Substitutions in a minibinder against a Nevskia thioredoxin family protein

The target is a thioredoxin family protein from Nevskia: MSETLNETFNEVIPEVDTAELKAMIADHRMPLLVEYMADHCVWCQRLEPVLAATMDKFSTRVQLVKIDVELHPDAKPTDTPRSIPTIALYRNGRLIMTKSGMMQPQQLESFLKHWLDPANEGLN

The starting design is a 65-residue minibinder: PKSLAERMYDFFKEDLEMLTPEQREIVESLIEALAKKGIDTSDPEYTLEAFRIVNRVVDYFLAQQ

In silico complex, binder last:
């Protein structure tokens, strides 16, 4: 039942607005990976299939959404790099780590394995 | 249990392989300095900030390639 919703997103990352993003960050039930992007961003367009494919391995451990920072200029945290694409992992309402620029699949996989593992950081 | 330096080397292994030798030396020196600062490296807030500092430098160097 629940996997039906996730199966359709292997190629498509759900896009949210600022209010939806804030609500998802505040919802501590599951870690949240956010792509900060813009529609015209070529590197974002190239990164998004990599993100979607990687989520096949992590979809039960983290949610993935994207937000257009040109449509929502206040969505990006002030202490993150201004460049796009930027991915950001939130756990329990807290920004844990970001990574900016194009990423190879193995870099993204290493990022998620590390920051989703409670034993590595001990943060709630 | 792994030290903070070992944990950072493990995490940044792929990034370090993509850096030039000069950039790699800088990042490795930063890792060693953050792990040797005489601050309680068992503090999870310190360890998180150490990872963030190194990550920003790595992202900066990779963006220049």
């Amino acid at each position: 039942m629940s996997e039906t919703l996730n199966e359709t997103f292997n190629e498509v990352i759900p896009e949210v607005d600022t209010a939806e993003l804030k609500a998802m960050i505040a919802d501590h039930r599951m870690p949240l990976l956010v792509e900060y992007m813009a529609d015209h961003c070529v590197w974002c367009q190239r990164l998004e299939p990599v993100l979607a494919a990687t989520m096949d391995k992590f979809s039960t451990r983290v949610q993935l959404v994207k937000i257009d920072v040109e449509l929502h200029p206040d969505a990006k945290p002030t202490d993150t790099p201004r460049s796009i694409p930027t991915i950001a992992l939130y756990r329990n309402g807290r920004l844990i780590m970001t990574k900016s620029g194009m990423m190879q699949p193995q870099q993204l996989e290493s990022f998620l394995k590390h920051w989703l593992d409670p034993a590595n950081e001990g943060l709630n | 249990p792994k030290s903070l330096a070992e944990r950072m080397y493990d995490f940044f292994k792929e990034d370090l392989e993509m850096l030039t030798p000069e950039q790699r030396e800088i990042v490795e020196s930063l890792i060693e300095a953050l792990a040797k600062k005489g601050i309680d490296t068992s503090d999870p807030e310190y360890t998180l900030e150490a990872f963030r500092i190194v990550n920003r430098v790595v992202d900066y160097f990779l963006a220049q390639q």

All structures and changes in binding described here are predictions, not measurements.

Round 1. Q: Asp59, in binder helix 3, lies against target Lys99, forms a salt bridge with it and hydrogen-bonds to the backbone of target Ser100. What comes of changing Asp59 to Glu?
A: Predicted affinity is about the same, so the starting design remains the reference, the best design so far. Glu59 keeps the hydrogen bond and touches both target residues but loses the salt bridge. The longer side chain may simply trade one interaction for another.

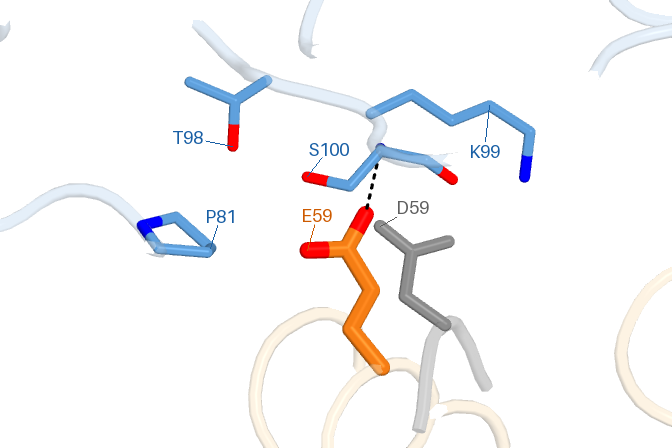
Asp59 to Glu, with the old side chain in gray, the new one in orange and target Pro81, Thr98, Lys99 and Ser100 in blue. Dashes in these pictures mark polar contacts in a single prediction; the text goes by what most predictions agree on, which may be fewer bonds.

Round 2. Q: Binder loop residue Pro44 grazes target Glu121 and Leu123. Arg52, in helix 3, hydrogen-bonds to the target backbone at Leu95 and Ile96, rests on Met97 and sits near the like-charged Arg94. How do Pro44 to Val and Arg52 to Tyr fare together?
A: They bring a large predicted loss and are dropped. The variant cannot be placed reliably on the target. Losing arginine's bonds to the target strand is a plausible cause, though removing proline could also loosen the loop.

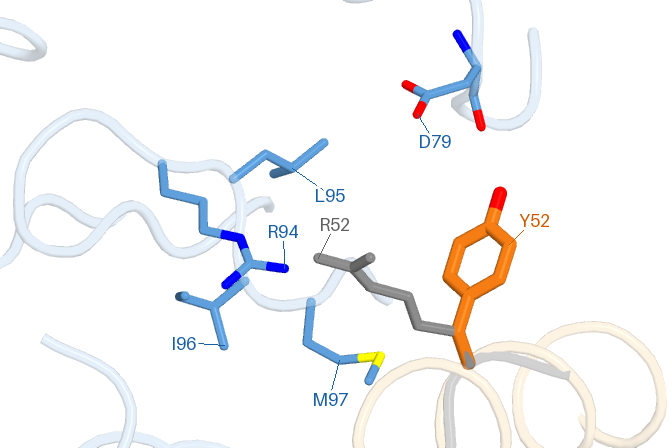
Arg52 to Tyr, with the variant overlaid on the earlier pose, near target Arg94, Leu95, Ile96 and Met97.

Round 3. Q: Met18, in binder helix 1, makes only glancing contact with target Gln104 and Gln107. What is the effect of Met18 to Asn?
A: Predicted affinity is essentially unchanged, and the reference keeps Met18. Asn18 has no lasting target contact, while binder Glu14 comes to lie against target Gln107. In this design, methionine's light contacts appear dispensable.

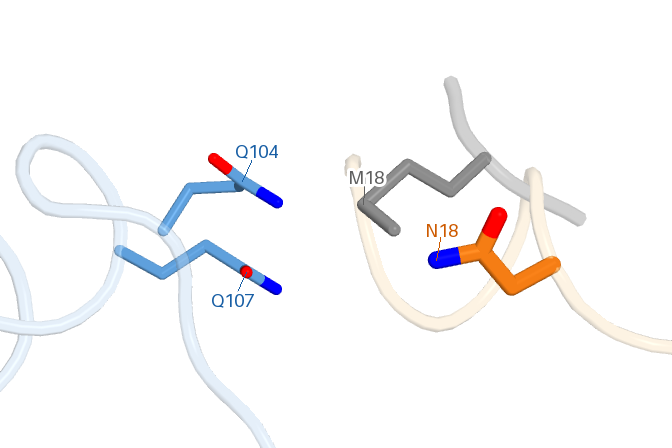
Met18 to Asn beside target Gln104 and Gln107.

Round 4. Q: In binder helix 3, Thr47 just reaches target Glu121, while Arg52 holds the target strand from Leu95 to Met97. What follows from Thr47 to Arg with Arg52 to Met?
A: The pair is expected to reduce affinity sharply and is not kept. No dependable bound arrangement emerges. Methionine's side chain cannot donate arginine's hydrogen bonds, which fits round 2 in suggesting that Arg52 matters, but neither round changes it alone.

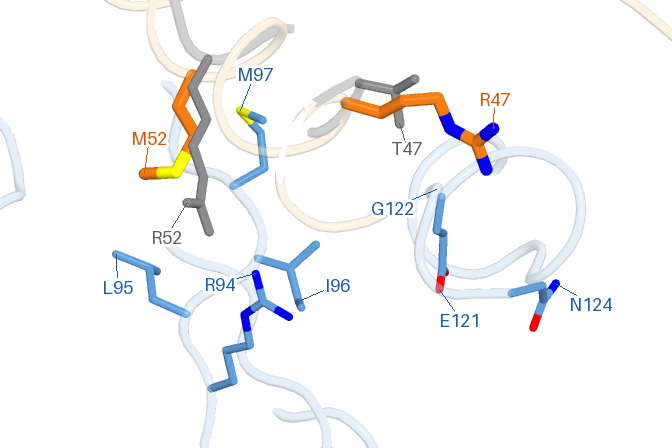
Arg52 to Met and Thr47 to Arg, with target Arg94 through Met97, Glu121, Gly122 and Asn124.

Round 5. Q: Glu14, in binder helix 1, hydrogen-bonds to Gln106 on a target helix, and binder Thr47 brushes target Glu121. How do Glu14 to Tyr and Thr47 to Ala fare together?
A: Predicted affinity is higher, and both substitutions enter the reference. Tyr14 rests against target Gln106, and Ala47 against target Leu123. Binder Asn55 gains a hydrogen bond to target Lys99, while binder Arg56 loses one to the backbone of target Asp79. The ring may cover more surface, and alanine may steady the helix, but their contributions cannot be separated.

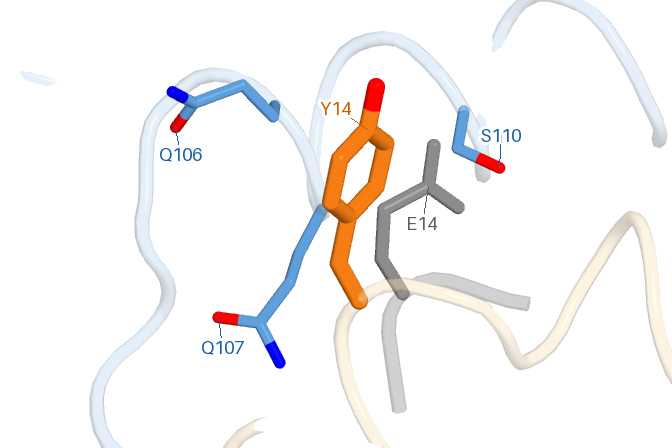
Glu14 to Tyr beside target Gln106, Gln107 and Ser110.

Round 6. Q: In binder helix 1, Arg7 now hydrogen-bonds to the backbone of target Asn120, and Phe11 nestles against target Phe111, His114 and Trp115. What comes of Arg7 to Val with Phe11 to Lys?
A: The result is a large predicted loss, leaving the reference as it is. The model finds no convincing placement for the variant. Putting a charge into an aromatic cluster is probably costly, although valine also gives up arginine's reach to the target loop.

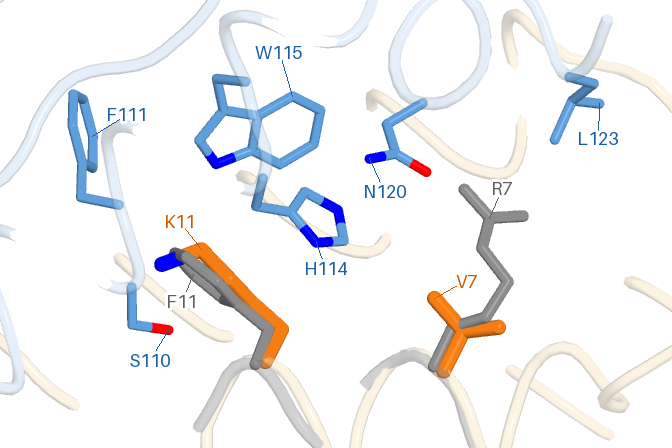
Phe11 to Lys and Arg7 to Val, overlaid on the earlier pose, near target Phe111, His114, Trp115 and Asn120.

Round 7. Q: Phe51, in binder helix 3, sits against target His114 and Trp115. What does Phe51 to Tyr do?
A: It is expected to enhance affinity and joins the reference. Tyr51 retains both ring contacts and also touches and hydrogen-bonds to target Glu121, which regains the salt bridge it has with binder Arg7 in the starting design. The added hydroxyl seems to position this loop glutamate without disturbing the aromatic packing.

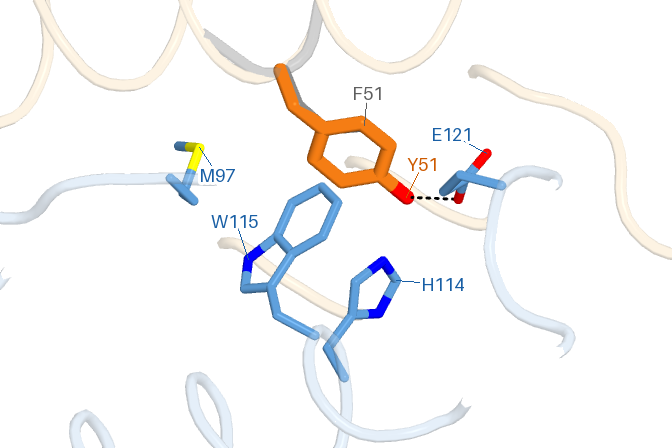
Phe51 to Tyr among target Met97, His114, Trp115 and Glu121.

Round 8. Q: Binder Met18 now skims only target Gln107. How does Met18 to Arg compare?
A: Predicted affinity is lower, so methionine stays. Arg18 makes faint contact with target Met102. Binder Tyr14 gains contact with target Gln107, and binder Asp59 loses its packing against target Ser100. The new charge finds no acidic partner, which may contribute, but these small shifts offer no clear explanation.

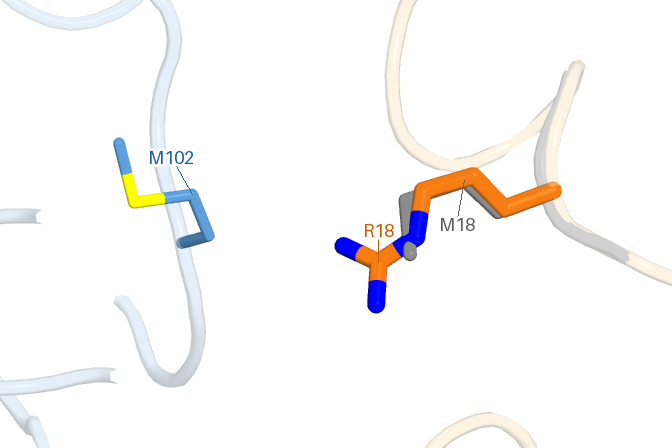
Met18 to Arg near target Met102, with the old binder overlaid on the new pose.

Round 9. Q: Binder Tyr14 leans on target Gln106, and binder Tyr51 touches target His114 and Trp115 while bonding to Glu121. What follows from Tyr14 to Phe with Tyr51 to Phe?
A: This is a predicted loss, and both tyrosines remain. Phe14 only grazes target Gln106 and Gln107. Phe51 keeps its aromatic neighbours but lets go of Glu121, and binder Arg7 swaps that salt bridge for bonds to the target backbone at Asn120 and Gly122. Undoing round 7 could account for the loss, so the value of Tyr14's hydroxyl is unresolved.

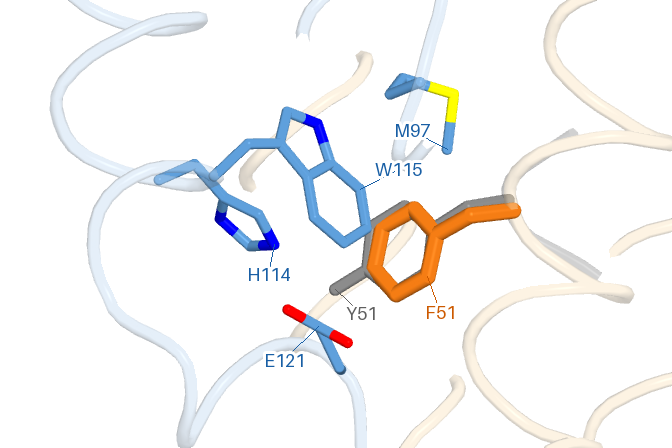
Tyr51 to Phe among target Met97, His114, Trp115 and Glu121.

Round 10. Q: Binder Phe11 and Tyr51 share target His114 and Trp115, with the first also meeting Phe111 and the second bonding to Glu121. How do Phe11 to Pro and Tyr51 to Lys fare?
A: Predicted affinity is far lower, and neither is kept. Pro11 still meets His114 and Trp115 but not Phe111. Lys51 lies along Trp115 and bonds to the backbone of target Asn120, while binder Arg7 loses its salt bridge. Removing two rings likely hollows out the interface, and proline may also distort helix 1.

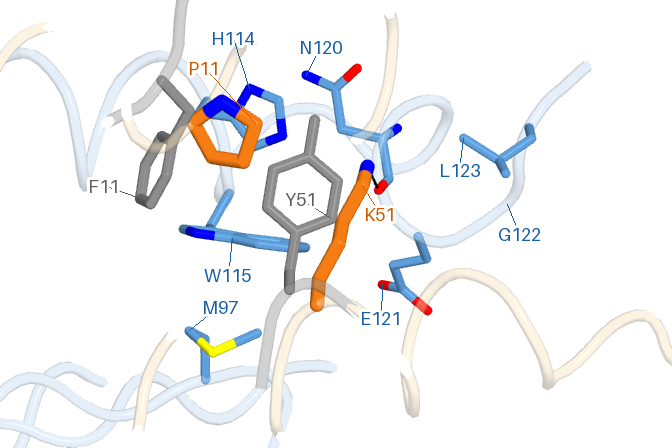
Tyr51 to Lys and Phe11 to Pro near target His114, Trp115, Asn120 and Glu121.

Round 11. Q: Binder Met18 still lightly touches target Gln107. What does Met18 to Asn do in the current reference?
A: Here it is expected to reduce affinity greatly, and it is discarded. Asn18 again has no stable partner. Binder Asp15 loses its hydrogen bond to Gln107, and binder Arg7 and Tyr51 lose their bonds to target Glu121. Local contacts do not explain the contrast with round 3, but the comparison suggests that a substitution's effect depends on the surrounding design.

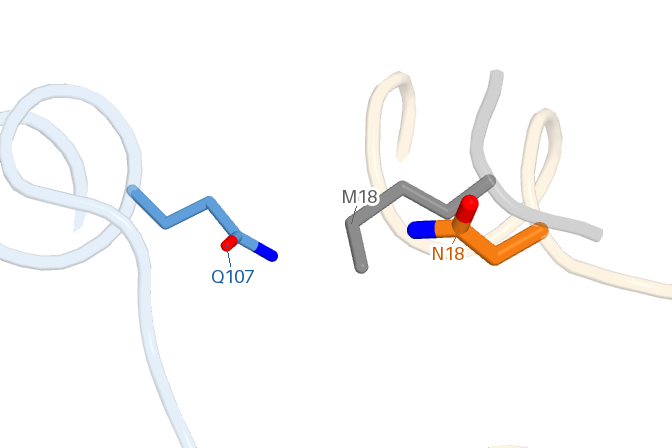
Met18 to Asn beside target Gln107.

Round 12. Q: Binder Arg7 forms a salt bridge with target Glu121. What is the effect of Arg7 to Lys?
A: A large predicted loss follows, so arginine stays. Lys7 merely brushes target His114, and binder Tyr51 also parts from Glu121, although binder Tyr14 gains contact with target Ser110. Positive charge alone seems insufficient: arginine's longer reach and broad, forked tip may be needed to hold the glutamate.

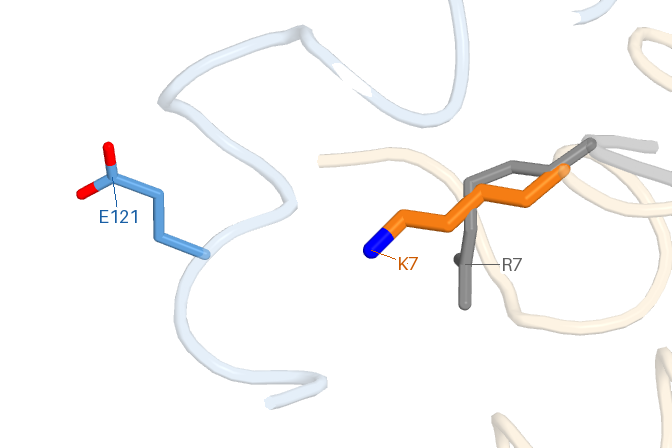
Arg7 to Lys beside target Glu121.

Round 13. Q: Val58, in binder helix 3, has marginal contact with target Lys99. What comes of Val58 to Asp?
A: Predicted affinity is much lower, and valine is retained. Despite the opposite charge nearby, no trustworthy complex is obtained, so contacts cannot explain the result. Aspartate is a poor helix former and costly to bury, and it may upset the binder's own fold.

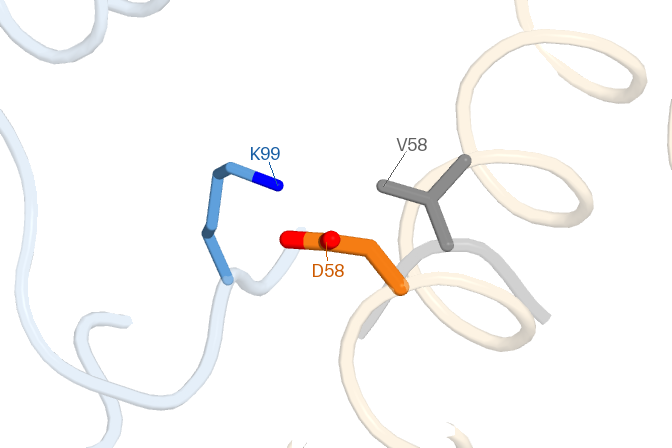
Val58 to Asp near target Lys99, with the variant overlaid on the earlier pose.

Round 14. Q: Binder Phe11 fits against target Phe111, His114 and Trp115. How does Phe11 to Thr compare?
A: It is expected to reduce affinity substantially and is set aside. Thr11 touches and hydrogen-bonds to His114 but reaches neither of the other rings, and binder Arg7 and Tyr51 release target Glu121. The new bond, even with added contacts to target Gly122 and Leu123 elsewhere, apparently cannot replace a large aromatic side chain.

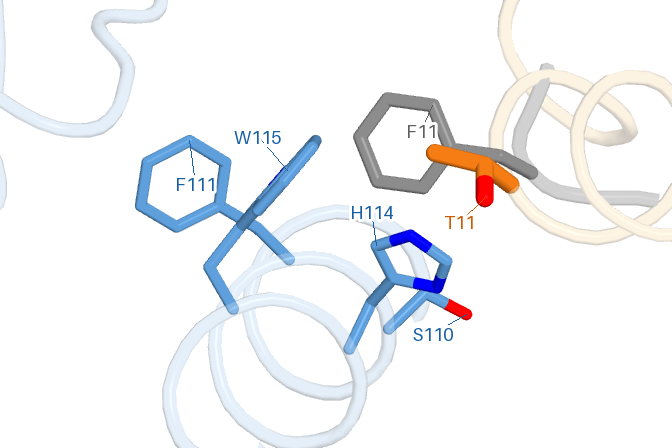
Phe11 to Thr among target Ser110, Phe111, His114 and Trp115.

Round 15. Q: Ala47, in binder helix 3, now sits just within reach of target Glu121. What does Ala47 to Gly do?
A: It gives a predicted loss, and alanine stays. Gly47 only skims the target loop from Glu121 to Leu123. Binder Tyr51 loses Glu121, and binder Arg7 moves from that residue to the backbone of target Gly122. Glycine's flexibility may weaken the helix that presents Tyr51, one turn away.

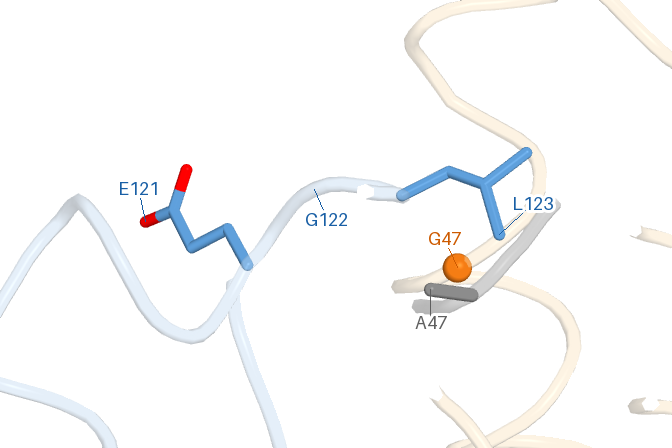
Ala47 to Gly beside target Glu121, Gly122 and Leu123.

Round 16. Q: The ring of binder Phe11 contacts target Phe111, His114 and Trp115. What is the effect of Phe11 to Tyr?
A: There is a large predicted gain, and the variant becomes the reference. Tyr11 keeps those contacts, also reaches target Ser110 and hydrogen-bonds to Trp115. Unlike threonine, tyrosine adds a polar interaction while preserving the ring, which probably explains their opposite outcomes.

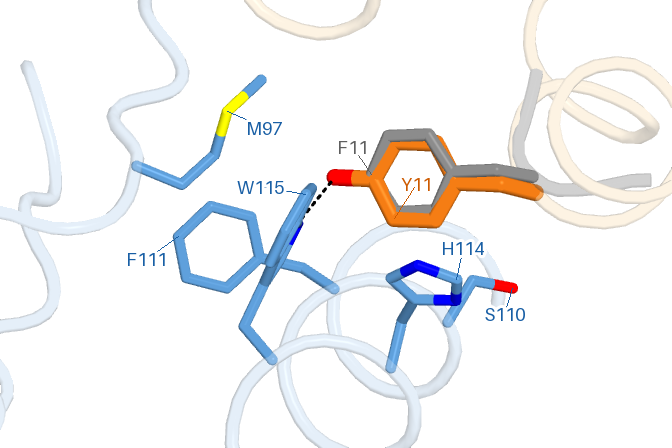
Phe11 to Tyr among target Met97, Ser110, Phe111, His114 and Trp115.

The best design overall carries Phe11 to Tyr, Glu14 to Tyr, Thr47 to Ala and Phe51 to Tyr, and its predicted affinity is far higher than that of the starting design: PKSLAERMYDYFKYDLEMLTPEQREIVESLIEALAKKGIDTSDPEYALEAYRIVNRVVDYFLAQQ

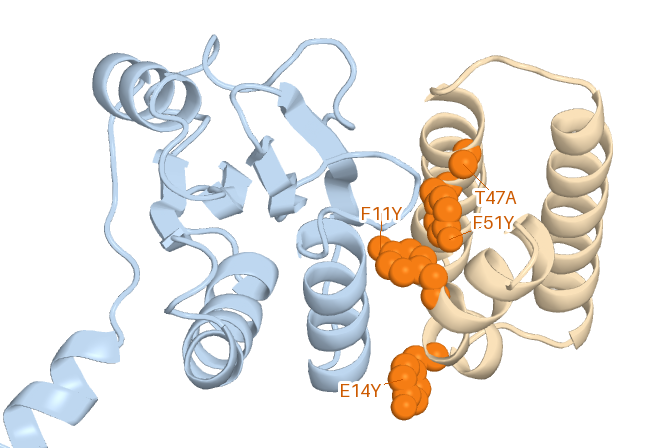
The final complex, with the target in pale blue, the binder in pale orange and side chains that differ from the start as orange spheres.

Against this target, the predictions favor aromatic rings that can also hydrogen-bond at binder positions 11 and 51. Both tyrosines lie against target His114 and Trp115, with Tyr11 bonding to Trp115 and Tyr51 to His114 and Glu121. Arginine is preferred to lysine at binder position 7, where it pairs with the same glutamate. Binder Tyr14 and Ala47 are favored as a pair, and neither replacement tried improves on Met18.

Along the target strand, the modelled interface is largely polar. Binder Arg52, Asn55 and Asp59 bond to the target backbone, while binder Glu45 pairs with target Arg94, and binder Asp15 and Asp59 with target Lys99. Of these, only position 59 is varied alone, and it tolerates glutamate.

The predictions disfavor removing the ring at binder position 11, placing glycine at 47 or aspartate at 58 and, less certainly, replacing Arg52. They also caution against treating light contacts, such as those of binder Met18 and Val58, as free to change. Above all, they favor keeping the aromatic packing intact and adding hydrogen bonds at its edges.